# A nanobody against a Rhabditida CUB domain

A tyrosine on a strand of the target, a CUB domain-containing protein from Rhabditida, offers a nanobody both an aromatic face and a hydroxyl, with leucine and arginine nearby. All structures and binding effects here come from computation, not experiment.

Target sequence: MTFEGCGGELKAEDYWQTLVSPPGKNINCYWRIKAPEGSRVRFRLSDGEFPCSYGCQSYVEIKHKLDLRLTGFRSCCYRPKEDTLSDGSQILIIFHPNGRSARFTLRYIRQP

Starting nanobody: QVQLQESGGGLVQPGGSLRLSCAASGFTLEHYLMRWYRQAPGEEREFVAFIYGKDAYTNYADSVKGRFTISRDNGKNTLYLQMNSLKPEDTAVYFCVALDLRLDDSWGQGTQVTVSS

Here is the predicted structure of the unmutated complex.
Amino acid sequence: MTFEGCGGELKAEDYWQTLVSPPGKNINCYWRIKAPEGSRVRFRLSDGEFPCSYGCQSYVEIKHKLDLRLTGFRSCCYRPKEDTLSDGSQILIIFHPNGRSARFTLRYIRQP
Amino acid sequence: QVQLQESGGGLVQPGGSLRLSCAASGFTLEHYLMRWYRQAPGEEREFVAFIYGKDAYTNYADSVKGRFTISRDNGKNTLYLQMNSLKPEDTAVYFCVALDLRLDDSWGQGTQVTVSS
Repeated sequence: MTFEGCGGELKAEDYWQTLVSPPGKNINCYWRIKAPEGSRVRFRLSDGEFPCSYGCQSYVEIKHKLDLRLTGFRSCCYRPKEDTLSDGSQILIIFHPNGRSARFTLRYIRQP
Repeated sequence: QVQLQESGGGLVQPGGSLRLSCAASGFTLEHYLMRWYRQAPGEEREFVAFIYGKDAYTNYADSVKGRFTISRDNGKNTLYLQMNSLKPEDTAVYFCVALDLRLDDSWGQGTQVTVSS
């Protein structure tokens, strides 16, 4: 399922998969990546560029903790390079380019 | 425990307006990705709009863009959907939905909107 040509529900499989940011500067997108119950999602940003004028204005944010009040993993100005494992079986990806030329490539896989 | 309760549905003529409300309890809705979905009889649930984060980032389904506005009042912990220029195809049960990564999303019970000529 998608809306405005971006976002939707994705499934983590037992091989590395790729999510590439859509083009466009004035679009807010989210994706949810689900693994089967009992599994987790391992992910990393393999590529990304976020303009950094006046601080953290455009970003990709990956919610991977069960407490959604926590920011979790955010690429803003710099691309975090760590391989990260979700607490549960789902992660939420929020892309906010904020009128700028932002982009990312996310790699993800089901982790039993 | 997250609880969501929609209100404001009803019968309206084409071209009319309605404002739906969704009262949230058990969490602070400002921190969550909040959505409206709708379901017409015999159809799958359809995304309508979302609002996210302290800066209130939004997006809409193409079918409602320009006519519907998602908003919230954080002081009342309430989500809104302002629906203008309603069409018969907007007839559906409208659901307020909070995204939850622990198990399943939290869904309200829905409120019926009927647009009939």

Numbering is sequential along each chain, without an antibody scheme. The tyrosine is target Y30, initially touched by binder L33, R35, F50 and L99. Each design is built on and compared with the incumbent, the best so far.

## H31D/L99M

What does H31D in CDR1 do alongside L99M in CDR3? The design is predicted to bind better and becomes the incumbent. Both positions keep their target partners: R69 for D31, and Y30, R32 and L92 for M99. Aspartate may complement the arginine's charge, while flexible methionine may let CDR3 settle, as binder L103 gains a backbone hydrogen bond to target R32.

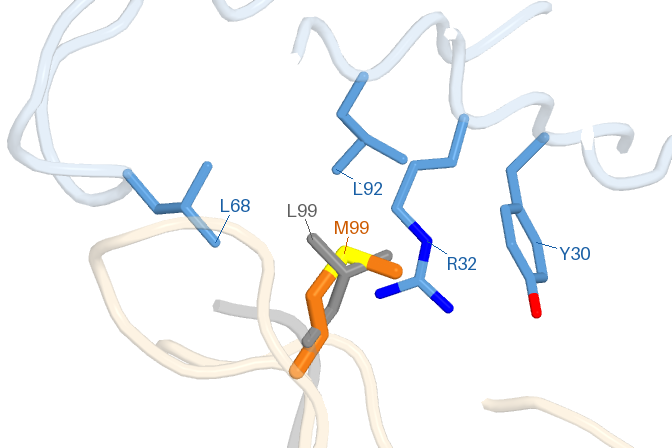
L99M near target Y30, R32, L68 and L92, with the old side chain gray, the new orange and target residues blue. Dashes in these pictures mark polar contacts in a single prediction; the description keeps to bonds found in a majority of the models.

## M99I/L101I

How does CDR3 respond to M99I/L101I? The pair is computed to be strongly unfavorable. M99 had lain against target Y30, R32 and L92, and L101 against R69, but now no reliable pose emerges. Isoleucine branches near the backbone and may restrict the loop.

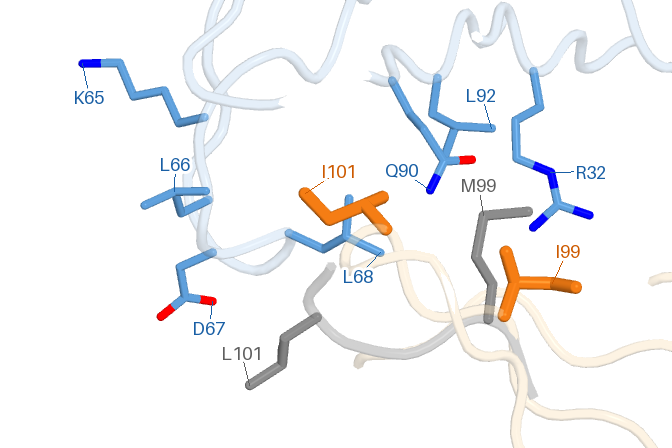
M99I/L101I overlaid on the earlier pose, near target R32, L68 and L92.

## Y57L/T58Y

What follows from Y57L/T58Y in CDR2? Predicted binding is much better, making this the incumbent. L57 still touches target N28 and H96 but gives up tyrosine's hydrogen bonds to target Y59 and H96, so those appear dispensable. Position 58 keeps its backbone hydrogen bond to target N28. The contacts do not explain so large a gain.

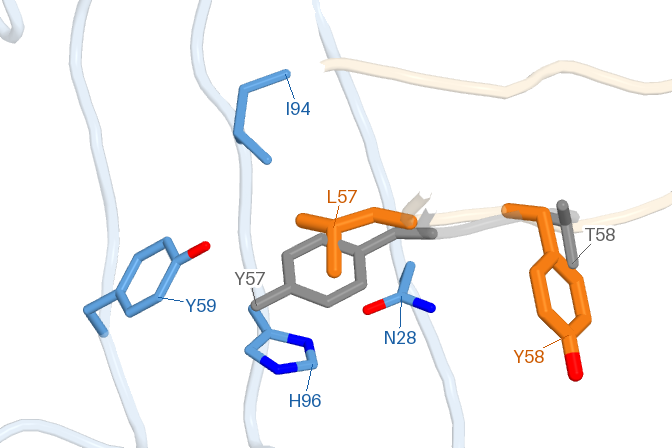
Y57L/T58Y beside target N28, Y59, I94 and H96.

## N59D/D104L

How does N59D in CDR2 fare with D104L in CDR3? The design is predicted to bind worse. D59 still hydrogen-bonds to the backbone of target N28 but leaves F3. Binder L104, whose side chain cannot hydrogen-bond, loses aspartate's link to target Q90. Either loss could matter.

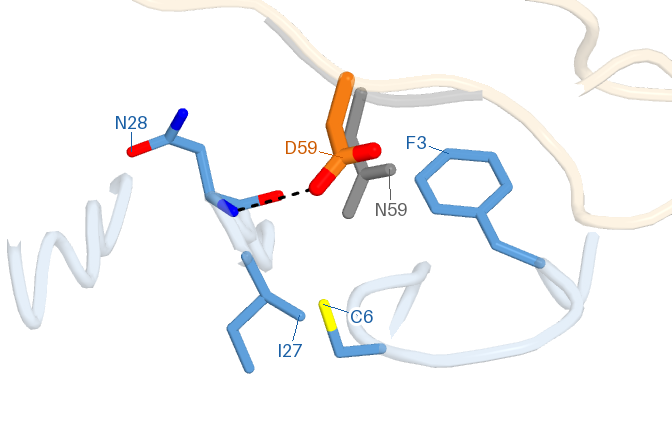
N59D near target F3, C6 and N28.

## R102F/D105N

What happens with R102F/D105N in CDR3? The computed effect is highly unfavorable. Position 102 only grazes the target before and after. Neutral N105, however, loses aspartate's salt bridge to target R32, the likelier cause.

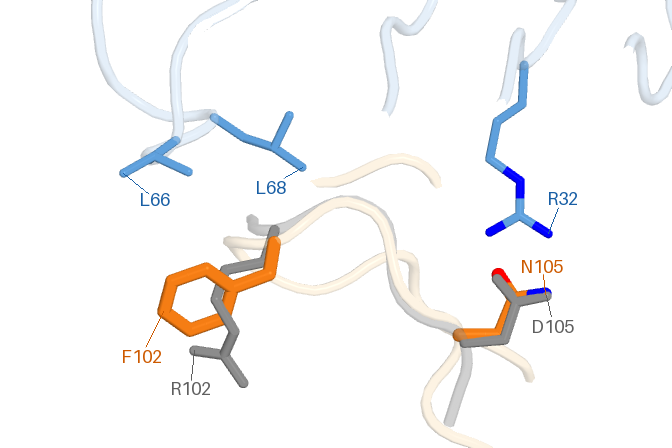
R102F/D105N near target R32, L66 and L68.

## F50M/M99W

What comes of F50M in CDR2 with M99W in CDR3? Much worse binding is predicted. F50 had covered target F3, N28 and Y30, whereas M50 reaches only Y30. W99 adds a hydrogen bond to target Q90, yet its bulk may displace binder L103, which loses its hold on target R32 and L68.

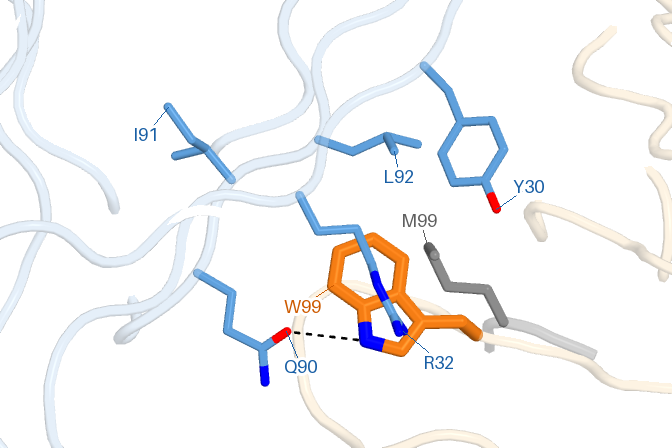
M99W among target Y30, R32, Q90 and L92.

## A56G/L57Y

How does CDR2 take A56G/L57Y? The combination is computed to be unfavorable. Position 56 has no consistent target contact either way, though glycine may loosen the loop. Y57 regains its hydrogen bond to target H96, while binder Y52 loses one to target E61.

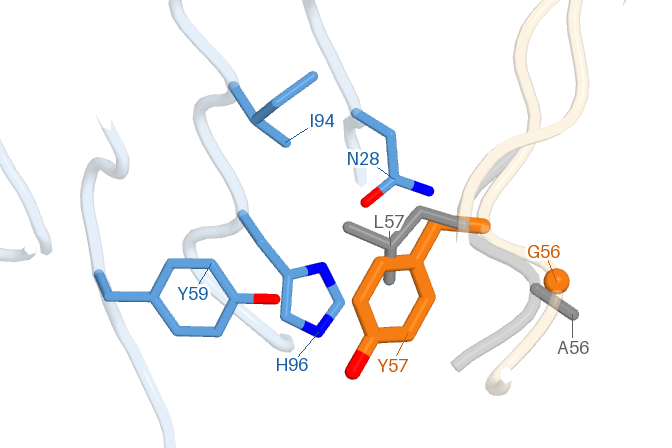
A56G/L57Y near target N28, Y59, I94 and H96.

## Y58T/D105F

What results from Y58T in CDR2 and D105F in CDR3? The design is predicted to bind far worse, with no dependable pose. Y58 had bonded to target N28 through its backbone, which threonine can also do. Phenylalanine cannot reproduce D105's salt bridge to target R32, again suggesting a need for negative charge.

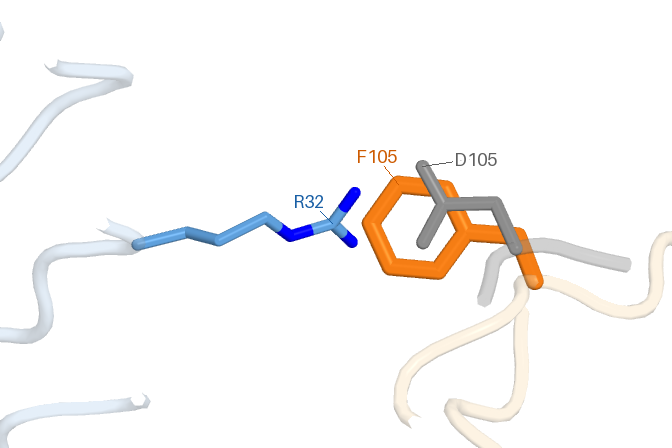
D105F beside target R32.

## Y52S/D100Q

What does Y52S in CDR2 do together with D100Q in CDR3? The pair is computed to be very unfavorable, and its placement is uncertain. Y52 had hydrogen-bonded to target E61 and rested on I94, while D100 only brushed target L68. Serine is probably too short to cover tyrosine's patch.

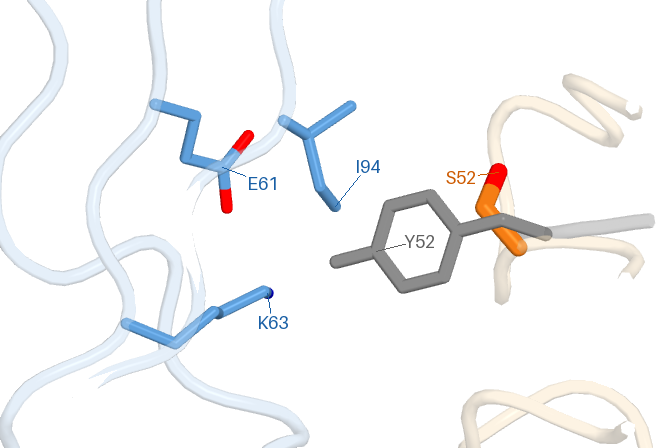
Y52S near target E61, K63 and I94.

## Y52F/D100L

How does Y52F/D100L fare at the same positions? It is predicted to bind better and takes over as incumbent. F52 loses the bond to target E61 but contacts K63 as well as I94, suggesting that the ring matters more than the hydroxyl. L100 still only skims target L68, while binder Y32 gains contact with L68 and a hydrogen bond to target R69.

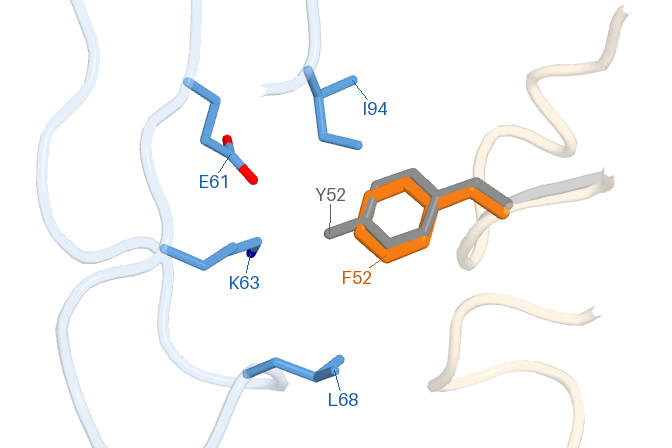
Y52F near target E61, K63, L68 and I94.

## D31Y/F52M

What is the effect of D31Y in CDR1 with F52M in CDR2? Predicted binding is worse. Y31 still touches target R69 but offers no opposite charge. M52 keeps target I94 and loses K63, perhaps because it lacks a flat face for lysine's carbon chain.

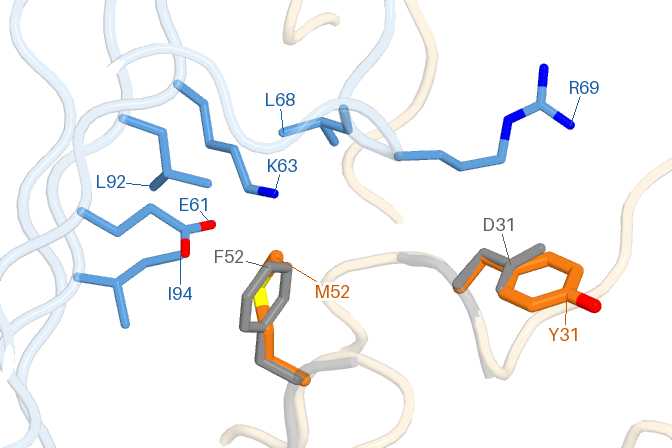
D31Y/F52M near target K63, R69 and I94.

## F52I/L57F

How does CDR2 respond to F52I/L57F? The replacements are computed to be markedly unfavorable. Like methionine, I52 keeps target I94 but loses K63. F57 adds target Y59 to its contacts with N28 and H96, so touching more residues need not help.

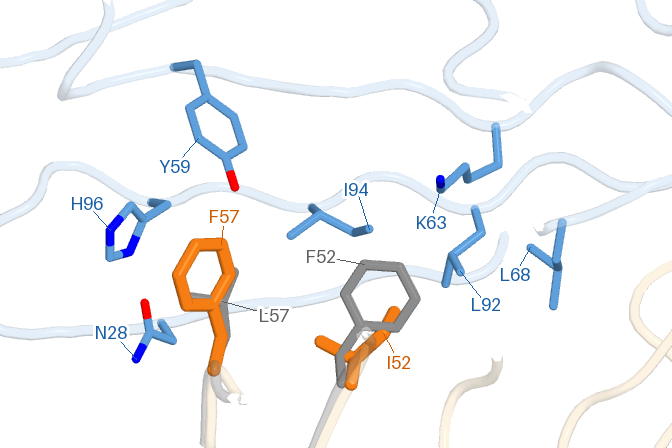
F52I/L57F near target N28, Y59, K63, I94 and H96.

## R35L/L103E

What follows from R35L in CDR1 and L103E in CDR3? The design is predicted to bind much worse. L35 keeps target Y30 and removes a positive charge near target R32. But E103 abandons leucine's packing on target L68, Q90, I91 and L92, along with the backbone bonds to R32 and Q90. It lands beside the like-charged target E37, and these changes probably outweigh any relief at 35.

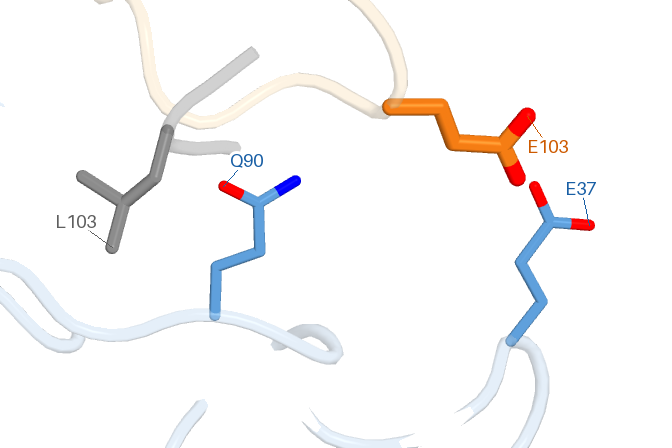
L103E near target E37 and Q90, with the old binder overlaid on the new pose.

## L57F/Y58T

What does L57F/Y58T do in CDR2? The computed result is strongly unfavorable. F57 again adds target Y59, and T58 preserves the backbone bond to target N28. Farther away, binder F47, M99 and L103 lose contacts, which may reflect a subtle change in seating.

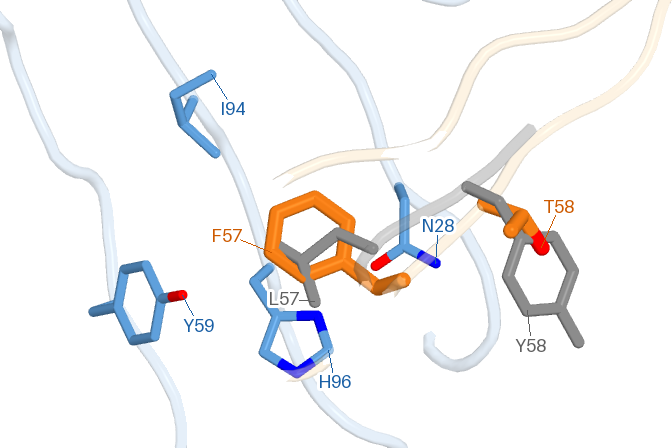
L57F/Y58T beside target N28, Y59, I94 and H96.

## Y32N/F50M

How does Y32N in CDR1 combine with F50M in CDR2? Far worse binding is predicted, and the nanobody shifts position. N32 loses tyrosine's packing and hydrogen bond at target R69 and scarcely reaches L68. M50 keeps target Y30 but loses N28. Both rings may help seat the binder.

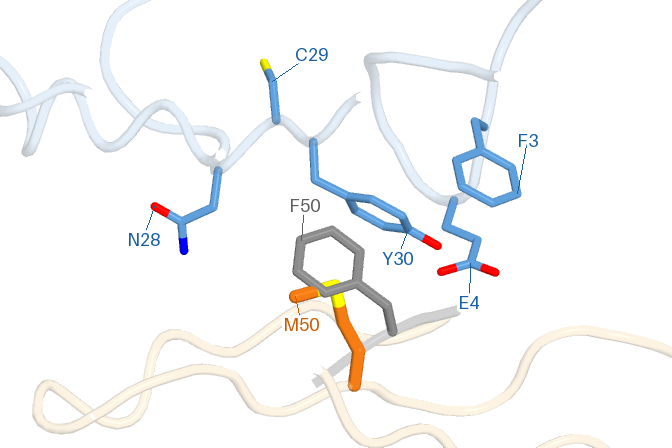
F50M near target F3, N28 and Y30.

## F52Y/L101F

What comes of F52Y in CDR2 with L101F in CDR3? The pair is computed to be unfavorable. Y52 recovers the hydrogen bond to target E61 at the expense of contact with K63. F101 loses leucine's contact with target D67 and only grazes L66, so either replacement could be responsible.

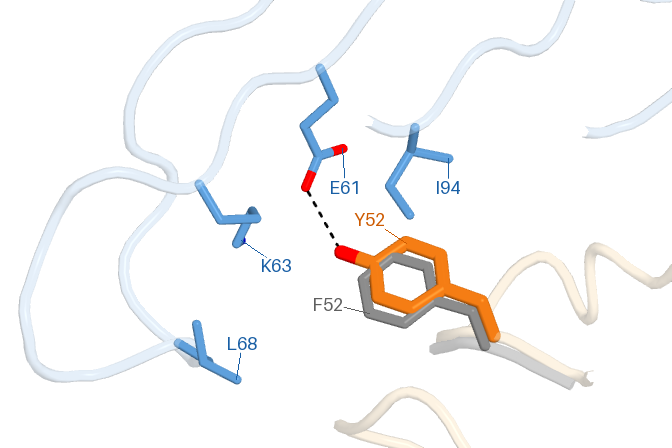
F52Y near target E61, K63, L68 and I94.

## L33V/N59D

What happens with L33V in CDR1 and N59D in CDR2? The design is predicted to bind far worse and has no trustworthy pose. Valine may be too short to span target Y30 and L92 as L33 did. N59 had bonded to the backbone of target N28, and aspartate there also featured in an earlier setback.

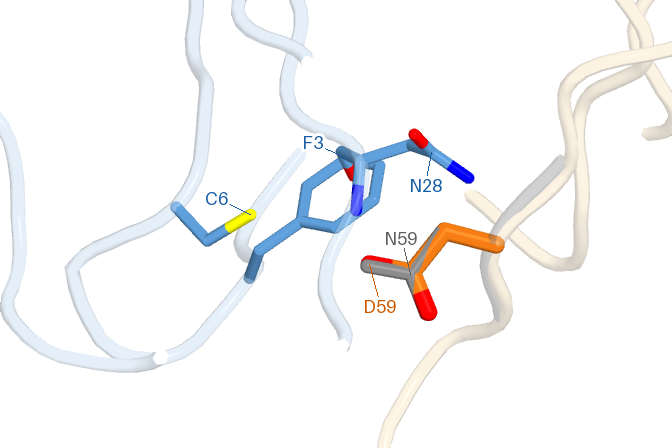
N59D overlaid on the earlier pose, near target F3, C6 and N28.

## What the target wants

The best design carries H31D/Y52F/Y57L/T58Y/L99M/D100L. Its modelled interface is confident, and it is predicted to bind far better than the start.

Final nanobody: QVQLQESGGGLVQPGGSLRLSCAASGFTLEDYLMRWYRQAPGEEREFVAFIFGKDALYNYADSVKGRFTISRDNGKNTLYLQMNSLKPEDTAVYFCVAMLLRLDDSWGQGTQVTVSS

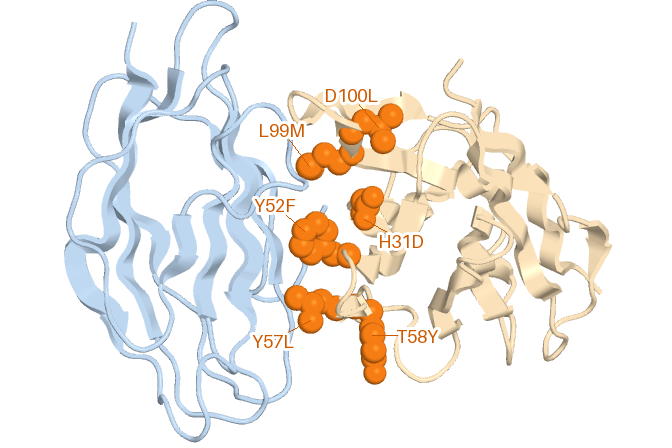
The final complex, with the target pale blue, the binder pale orange and changed side chains as orange spheres.

Because replacements came in pairs, individual preferences are inferences. The predictions favor hydrophobic cover for target Y30, L68 and L92, shared among binder L33, F50, M99 and L103. They favor aromatic rings at binder 52, against target K63 and I94, and at binder 32, against target L68 and R69. Acidic side chains suit the target's arginines: binder D105 for R32 and, more tentatively, D31 for R69.

Near target N28 and H96, the favored binder combination is compact L57, aromatic Y58 and neutral N59. In CDR3, binder D104 supplies a hydrogen bond to target Q90, with leucines retained at 100 and 101.

The predictions argue against shrinking binder positions 32, 33, 50 or 52, placing branched or bulky residues at 99, charging 103 or neutralizing 105. They also discourage tyrosine at 52 or 57 merely to gain a hydrogen bond.